The target is a bacterial bifunctional deaminase-reductase C-terminal domain-containing protein.

Target sequence: MTVKLFIASTLDGYIATKEESLQWLFDVEGEGDNGYGAFYSDIGTIIMGKKTYDWLEKEQAGQWPYSDKTSYILTHQKISSTDNIVFIDKEKLTELSVNFADTDKNIWVVGGGEVIKLFIENHWVDELQVTIAPVLLGDGISLFPSGNYKEKLQLIDTKIYGQFVELHYLVKK

Starting minibinder sequence: SDSEDVEILVSLFPLVQAVYHKYFGSGDPTDEDFDAAIEANSGDPFMVRLLRLMRRFFRRRRRQ

Computed backbone of the complex, before any changes:
Amino acid sequence: MTVKLFIASTLDGYIATKEESLQWLFDVEGEGDNGYGAFYSDIGTIIMGKKTYDWLEKEQAGQWPYSDKTSYILTHQKISSTDNIVFIDKEKLTELSVNFADTDKNIWVVGGGEVIKLFIENHWVDELQVTIAPVLLGDGISLFPSGNYKEKLQLIDTKIYGQFVELHYLVKK
Amino acid sequence: SDSEDVEILVSLFPLVQAVYHKYFGSGDPTDEDFDAAIEANSGDPFMVRLLRLMRRFFRRRRRQ
């Protein structure tokens, strides 16, 4: 079982313009669900930050979009957990990280960007599935901003979804 | 905020792009376009949530 990132960027490594536009994503011809269903079916555990959780919960009158998975929400707040939504702090996350390999299914780190950066800096990410749009944006919000991380990758698969290319990397440990 | 919406939409990109293509093609979708797609997916709470997020994102763009 592995810890996975699943995300898109422009060819030159951006997720949005500085004006926070996603037109680069919407203008690209994809194919079907661009691999989402196959990816999601192999996920048993989801990890996200509190801001991402609040957004998802606020939009829904009590219906959680990942109800068939276990979700861990990274927060310093003391919040009561349910059977499938578990609130943890960084210390508990570090304790859980010892056993990430023992889960039945894969772990998806959804975001936001600070949670992804935390996982990369701690060397907890095992696989990257990054889908590249055929766009040079020139400037914007980086997928991988400057930080204290360096990883070597091994390419294990590629898939084409219309004009998108998905790159599936293992992180070399 | 707009940056949080962007991060969420990008994290769900394959589904977001597939939904955009299926219901809206290459134009700028109107609120009526989103409302029709939401009604068509009324039996799928997750799809309704996703379409409402996308509608909010496009509303904000139209105000710029």

The structures and binding outcomes described here are all computed predictions, with no measurements behind them.

Trial 1 makes the change S11P in the binder's first helix, where Ser11 lightly brushes target Phe6, Trp108 and Val110. The variant ranks lower than the starting design, which remains the parent sequence, the best design so far. No reliable bound arrangement emerges, possibly because proline, lacking a backbone NH, disturbs the helix.

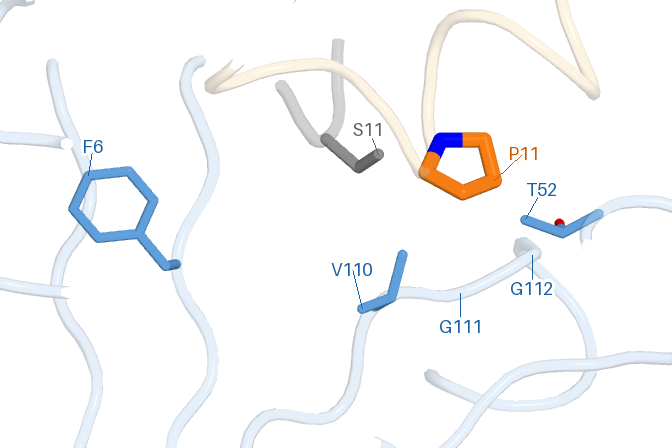
S11P, with the old side chain in gray, the new one in orange, and target residues including Phe6 and Val110 in blue. Throughout, dashed lines are the polar contacts of just the one model drawn; some don't hold up in repeat predictions, and the text doesn't count them.

In trial 2, E4D shortens binder Glu4, which rests against target Lys51. Predicted binding is essentially unchanged, and the parent sequence stays. Aspartate keeps both the negative charge and the contact, suggesting that length matters little here.

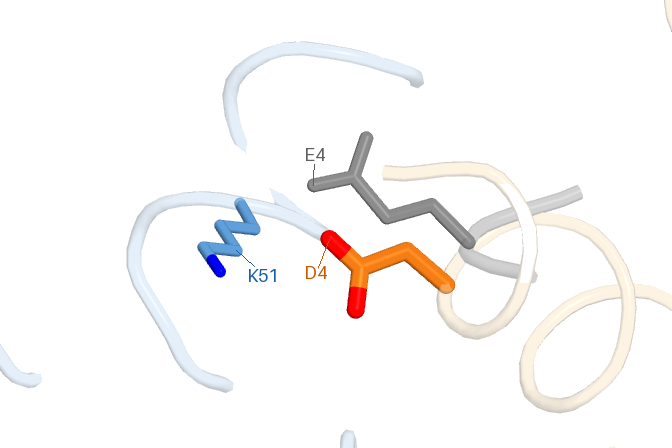
E4D beside target Lys51.

Trial 3 introduces F46Q in the binder's third helix, where Phe46 lies against target Pro65. This design ranks higher and becomes the parent sequence. Gln46 only grazes the proline, while contacts shift along the first helix: binder Val6 trades target Leu22 for Ile15, and binder Ile8 reaches target Leu56. Removing the bulky ring may let the binder settle differently.

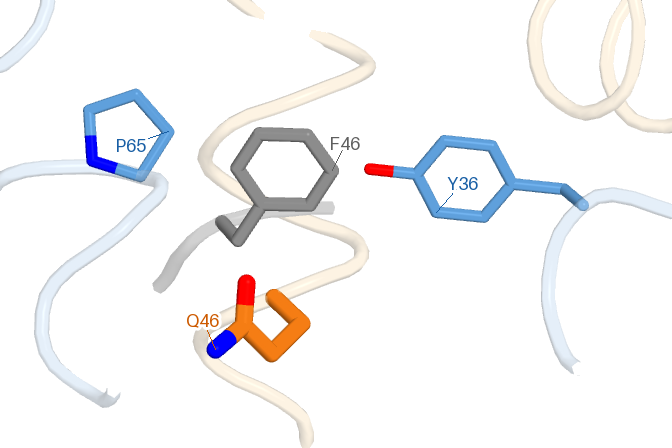
F46Q with target Tyr36 and Pro65.

Binder Phe57, which touches target Leu22 and Phe26, receives a hydroxyl through F57Y in trial 4. The variant is predicted to bind more tightly, and the change is kept. Tyr57 preserves both contacts and hydrogen-bonds to the backbone of target Leu22, probably adding a polar anchor at no cost in packing. Nearby, binder Arg60 takes over from Arg61 in a salt bridge with target Glu20.

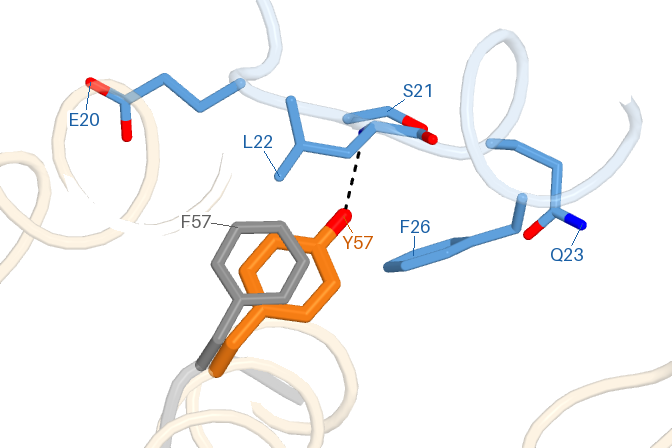
F57Y among target Glu20, Leu22 and Phe26.

Trial 5 combines E7H/Y57E. Binder Glu7 sits against target Gly112 and hydrogen-bonds to the Gly113 backbone, while binder Tyr57 holds the contacts just described. The pair ranks far lower and is dropped. His7 fits against target Ile15 and both glycines without the hydrogen bond, and Glu57 loses target Leu22 and Phe26. Losing the aromatic anchor is a plausible cause, though the two effects cannot be separated.

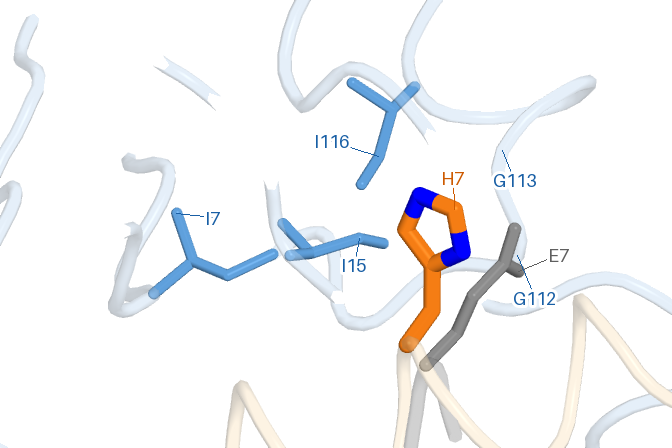
E7H near target Ile15, Gly112 and Gly113.

In trial 6, Q17N shortens binder Gln17, which touches target Phe164 and hydrogen-bonds to target Asn34 and the Val28 backbone. Tighter binding is predicted, making this the new parent sequence. Asn17 keeps those interactions and adds a bond to the backbone of target Leu25, while binder His21 gains bonds to the target backbone at Phe26 and Val28. The shorter amide may draw the helix closer to this stretch.

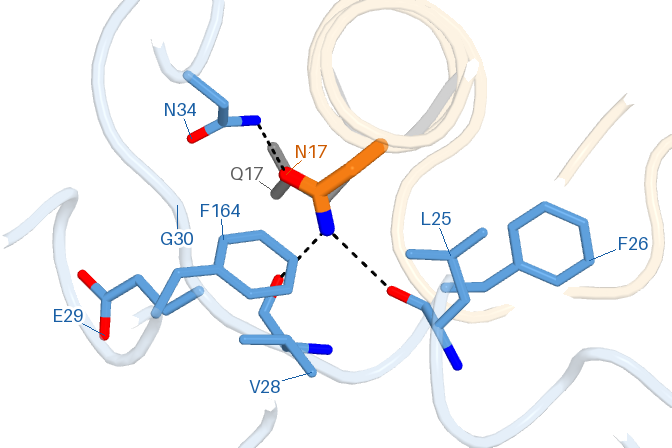
Q17N with target Leu25, Val28, Asn34 and Phe164.

Trial 7 tests P14S. Binder Pro14 nestles against target Phe6, Asn34 and Tyr36, and its backbone hydrogen-bonds to Asn34. The design ranks lower, so proline stays. Ser14 has the same partners, but binder Val6, Ile8 and Val10 lose some packing. The proline ring probably fills this aromatic site better and helps position the helix.

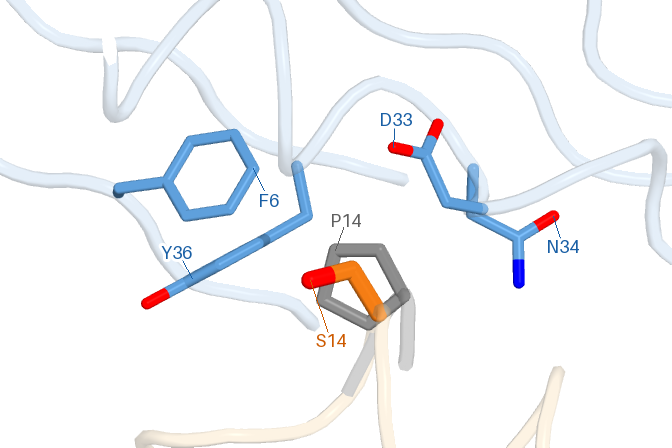
P14S beside target Phe6, Asn34 and Tyr36.

The changes in trial 8 are D5N/R61L. Binder Asp5 contacts target Trp55; binder Arg61 lies along target Glu20 and Ser21 and hydrogen-bonds to the Glu19 backbone. The ranking hardly moves, and neither change is kept. Asn5 still meets the tryptophan, whereas Leu61 only skims the loop, suggesting that the arginine's interactions are dispensable.

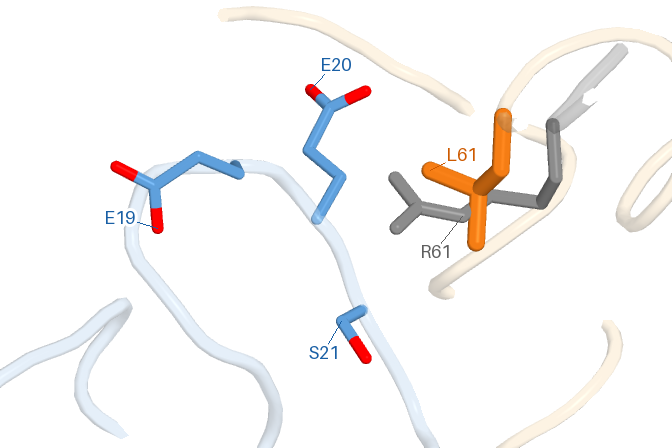
R61L alongside target Glu19, Glu20 and Ser21.

Trial 9 applies L15H to binder Leu15, which leans on target Tyr36. The variant is predicted to bind far more weakly and is discarded. His15 still touches the tyrosine, so the contacts alone do not explain the drop. One possibility is that partly burying a polar imidazole costs much more than burying leucine.

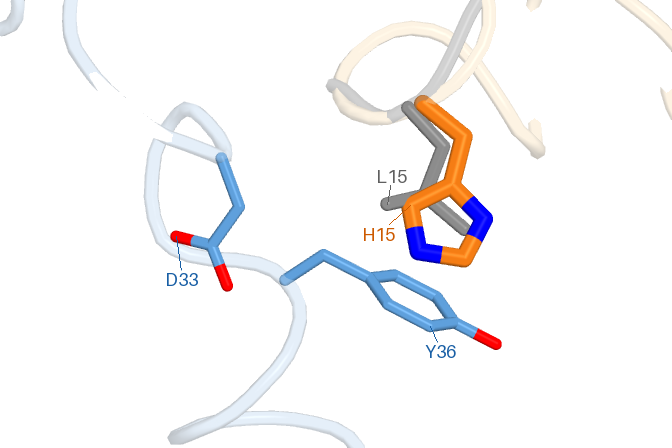
L15H with target Asp33 and Tyr36.

In trial 10, R49S/R60Y replaces two binder arginines. Arg49 contacts target Gln63 and Pro65 and hydrogen-bonds to the Gln63 backbone, while Arg60 forms a salt bridge with target Glu20. The result ranks about level with the parent sequence, which is retained. Ser49 keeps only the proline contact, and Tyr60 scarcely reaches the glutamate. New interactions elsewhere, including a hydrogen bond from binder Ser11 to the target Val110 backbone, may offset these losses.

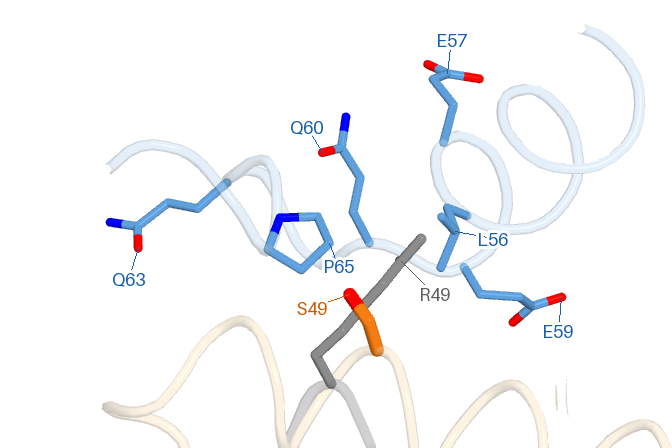
R49S near target Gln60, Gln63 and Pro65.

Trial 11 makes E7D, shortening the binder glutamate that meets target Gly112 and Gly113. Predicted binding is about the same, and Glu7 stays. Asp7 touches Gly112 but loses the hydrogen bond to Gly113, which therefore seems to contribute little.

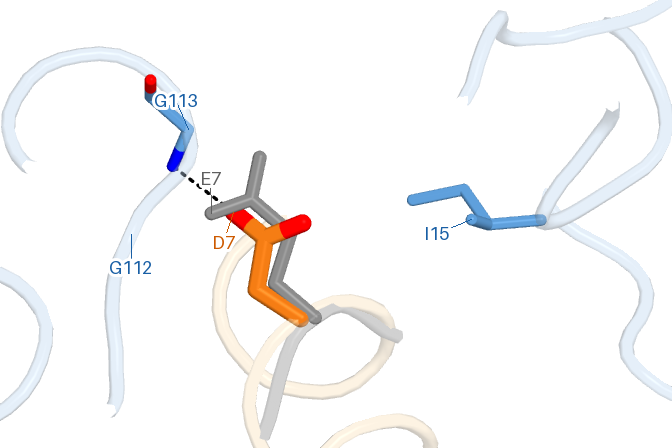
E7D with target Ile15, Gly112 and Gly113.

Trial 12 pairs F13L/N17V. Binder Phe13 sits among target Phe6, Ile7, Ala8, Leu25 and Thr131, and binder Asn17 hydrogen-bonds to target Leu25, Val28 and Asn34. This combination ranks far lower and is rejected. Its placement on the target is too uncertain to assign contacts. Valine cannot make side-chain hydrogen bonds and leucine fills less space than phenylalanine, so either could contribute.

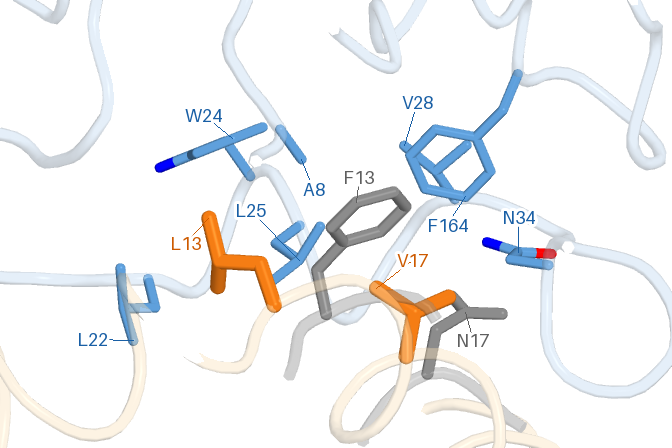
F13L/N17V among target Ala8, Leu25, Val28 and Asn34.

In trial 13, F13L/F58V joins the same Phe13 replacement to a change at binder Phe58, which contacts target Phe26. The design ranks about equal, leaving the parent sequence in place. Leu13 settles against target Ala8, Ile15, Trp24 and Leu25, while Val58 has no lasting contact. Leucine thus appears tolerable at position 13, which points to N17V as the likelier problem in trial 12, although it is not tested alone.

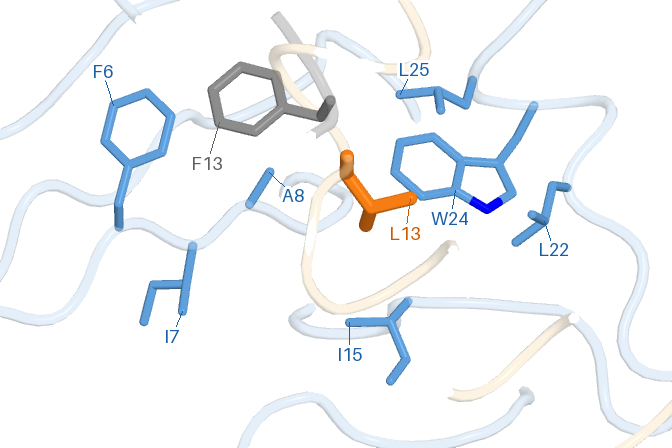
F13L with target Ala8, Ile15, Trp24 and Leu25.

Trial 14 introduces R56Q. Binder Arg56 lies across target Trp55 and Lys58, hydrogen-bonds to the Trp55 backbone and forms a salt bridge with Glu59. No clear difference in binding is predicted, so arginine remains. Gln56 merely touches target Glu59; the lost polar interactions may be worth little because water competes for them.

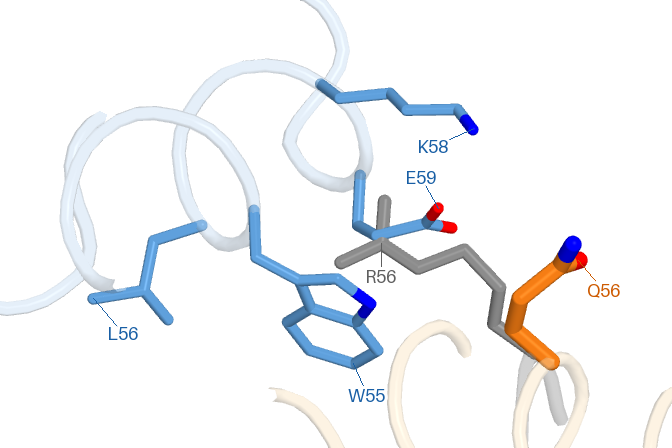
R56Q beside target Trp55, Lys58 and Glu59.

Trial 15 tests H21R/R61M. Binder His21 hydrogen-bonds to the target backbone at Phe26 and Val28, and binder Arg61 engages the target loop from Glu19 to Ser21. The variant ranks higher, and both changes enter the parent sequence. Arg21 makes only glancing contacts, Met61 lies against target Glu20 and Ser21, and binder Tyr57 gains a hydrogen bond to the Glu20 backbone. That bond may help, but others are lost, and neither change can be credited individually.

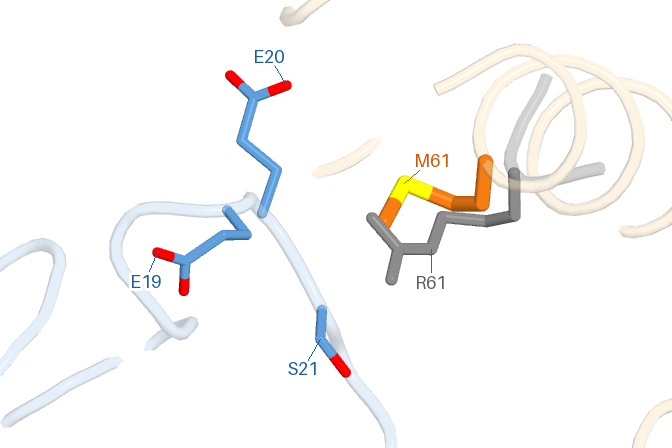
R61M alongside target Glu19, Glu20 and Ser21.

In trial 16, L15H/R49V alters binder Leu15, next to target Tyr36, and binder Arg49, which contacts target Gln60, Gln63 and Pro65. Far weaker binding is predicted, and the parent sequence stands. His15 retains the tyrosine contact; Val49 touches target Leu56, Glu59, Gln60 and Pro65 but lacks arginine's hydrogen bond to the Gln63 backbone. Given trial 9, L15H is probably enough to explain the drop.

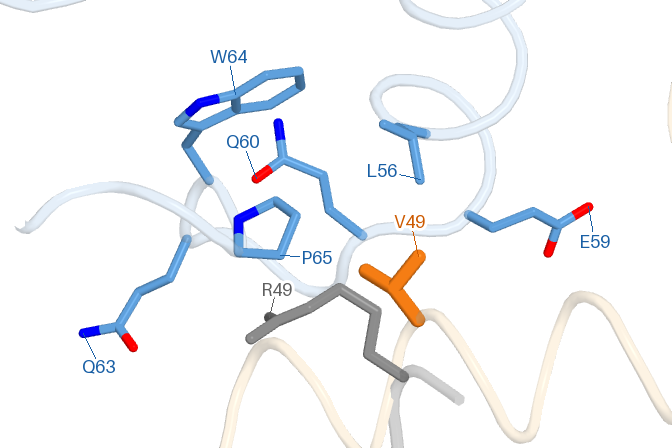
R49V near target Leu56, Glu59, Gln60 and Pro65.

The best design overall comes from trial 15 and carries Q17N/H21R/F46Q/F57Y/R61M. It ranks far higher than the starting design, and its interface is predicted with confidence.

Final sequence: SDSEDVEILVSLFPLVNAVYRKYFGSGDPTDEDFDAAIEANSGDPQMVRLLRLMRRYFRRMRRQ

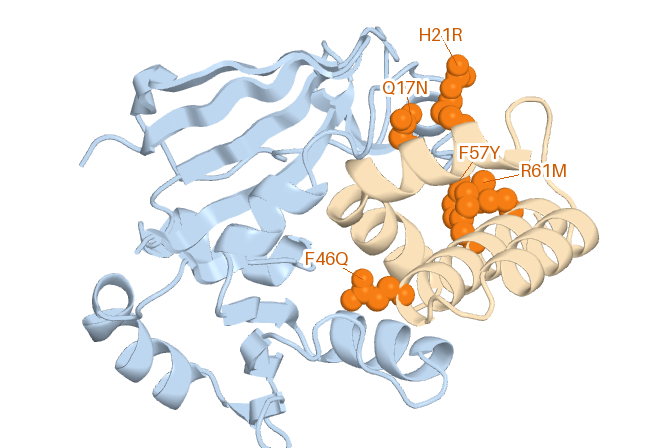
The final complex, with the target in pale blue, the binder in pale orange and side chains that differ from the start as orange spheres.

Against this target, the predictions favor a binder whose first helix presents a nonpolar face: a sizeable hydrophobic residue at 13 for target Ala8 and Leu25, proline at 14 for target Phe6 and Tyr36, and leucine at 15 for that same tyrosine. They also favor side chains that hydrogen-bond to the target's backbone, notably the short amide of Asn17 and, on the third helix, Tyr57, whose ring also covers target Leu22 and Phe26. Glutamine is preferred to phenylalanine at binder position 46, and Arg21 and Met61 are favored as a pair.

The binder's charged positions 4, 5, 7, 49, 56 and 60 appear more forgiving, each tolerating at least one replacement. The changes to avoid, by these predictions, are proline at 11, serine at 14 and especially histidine at 15. Valine at 17 and glutamate at 57 are also suspect, though that evidence comes only from paired changes.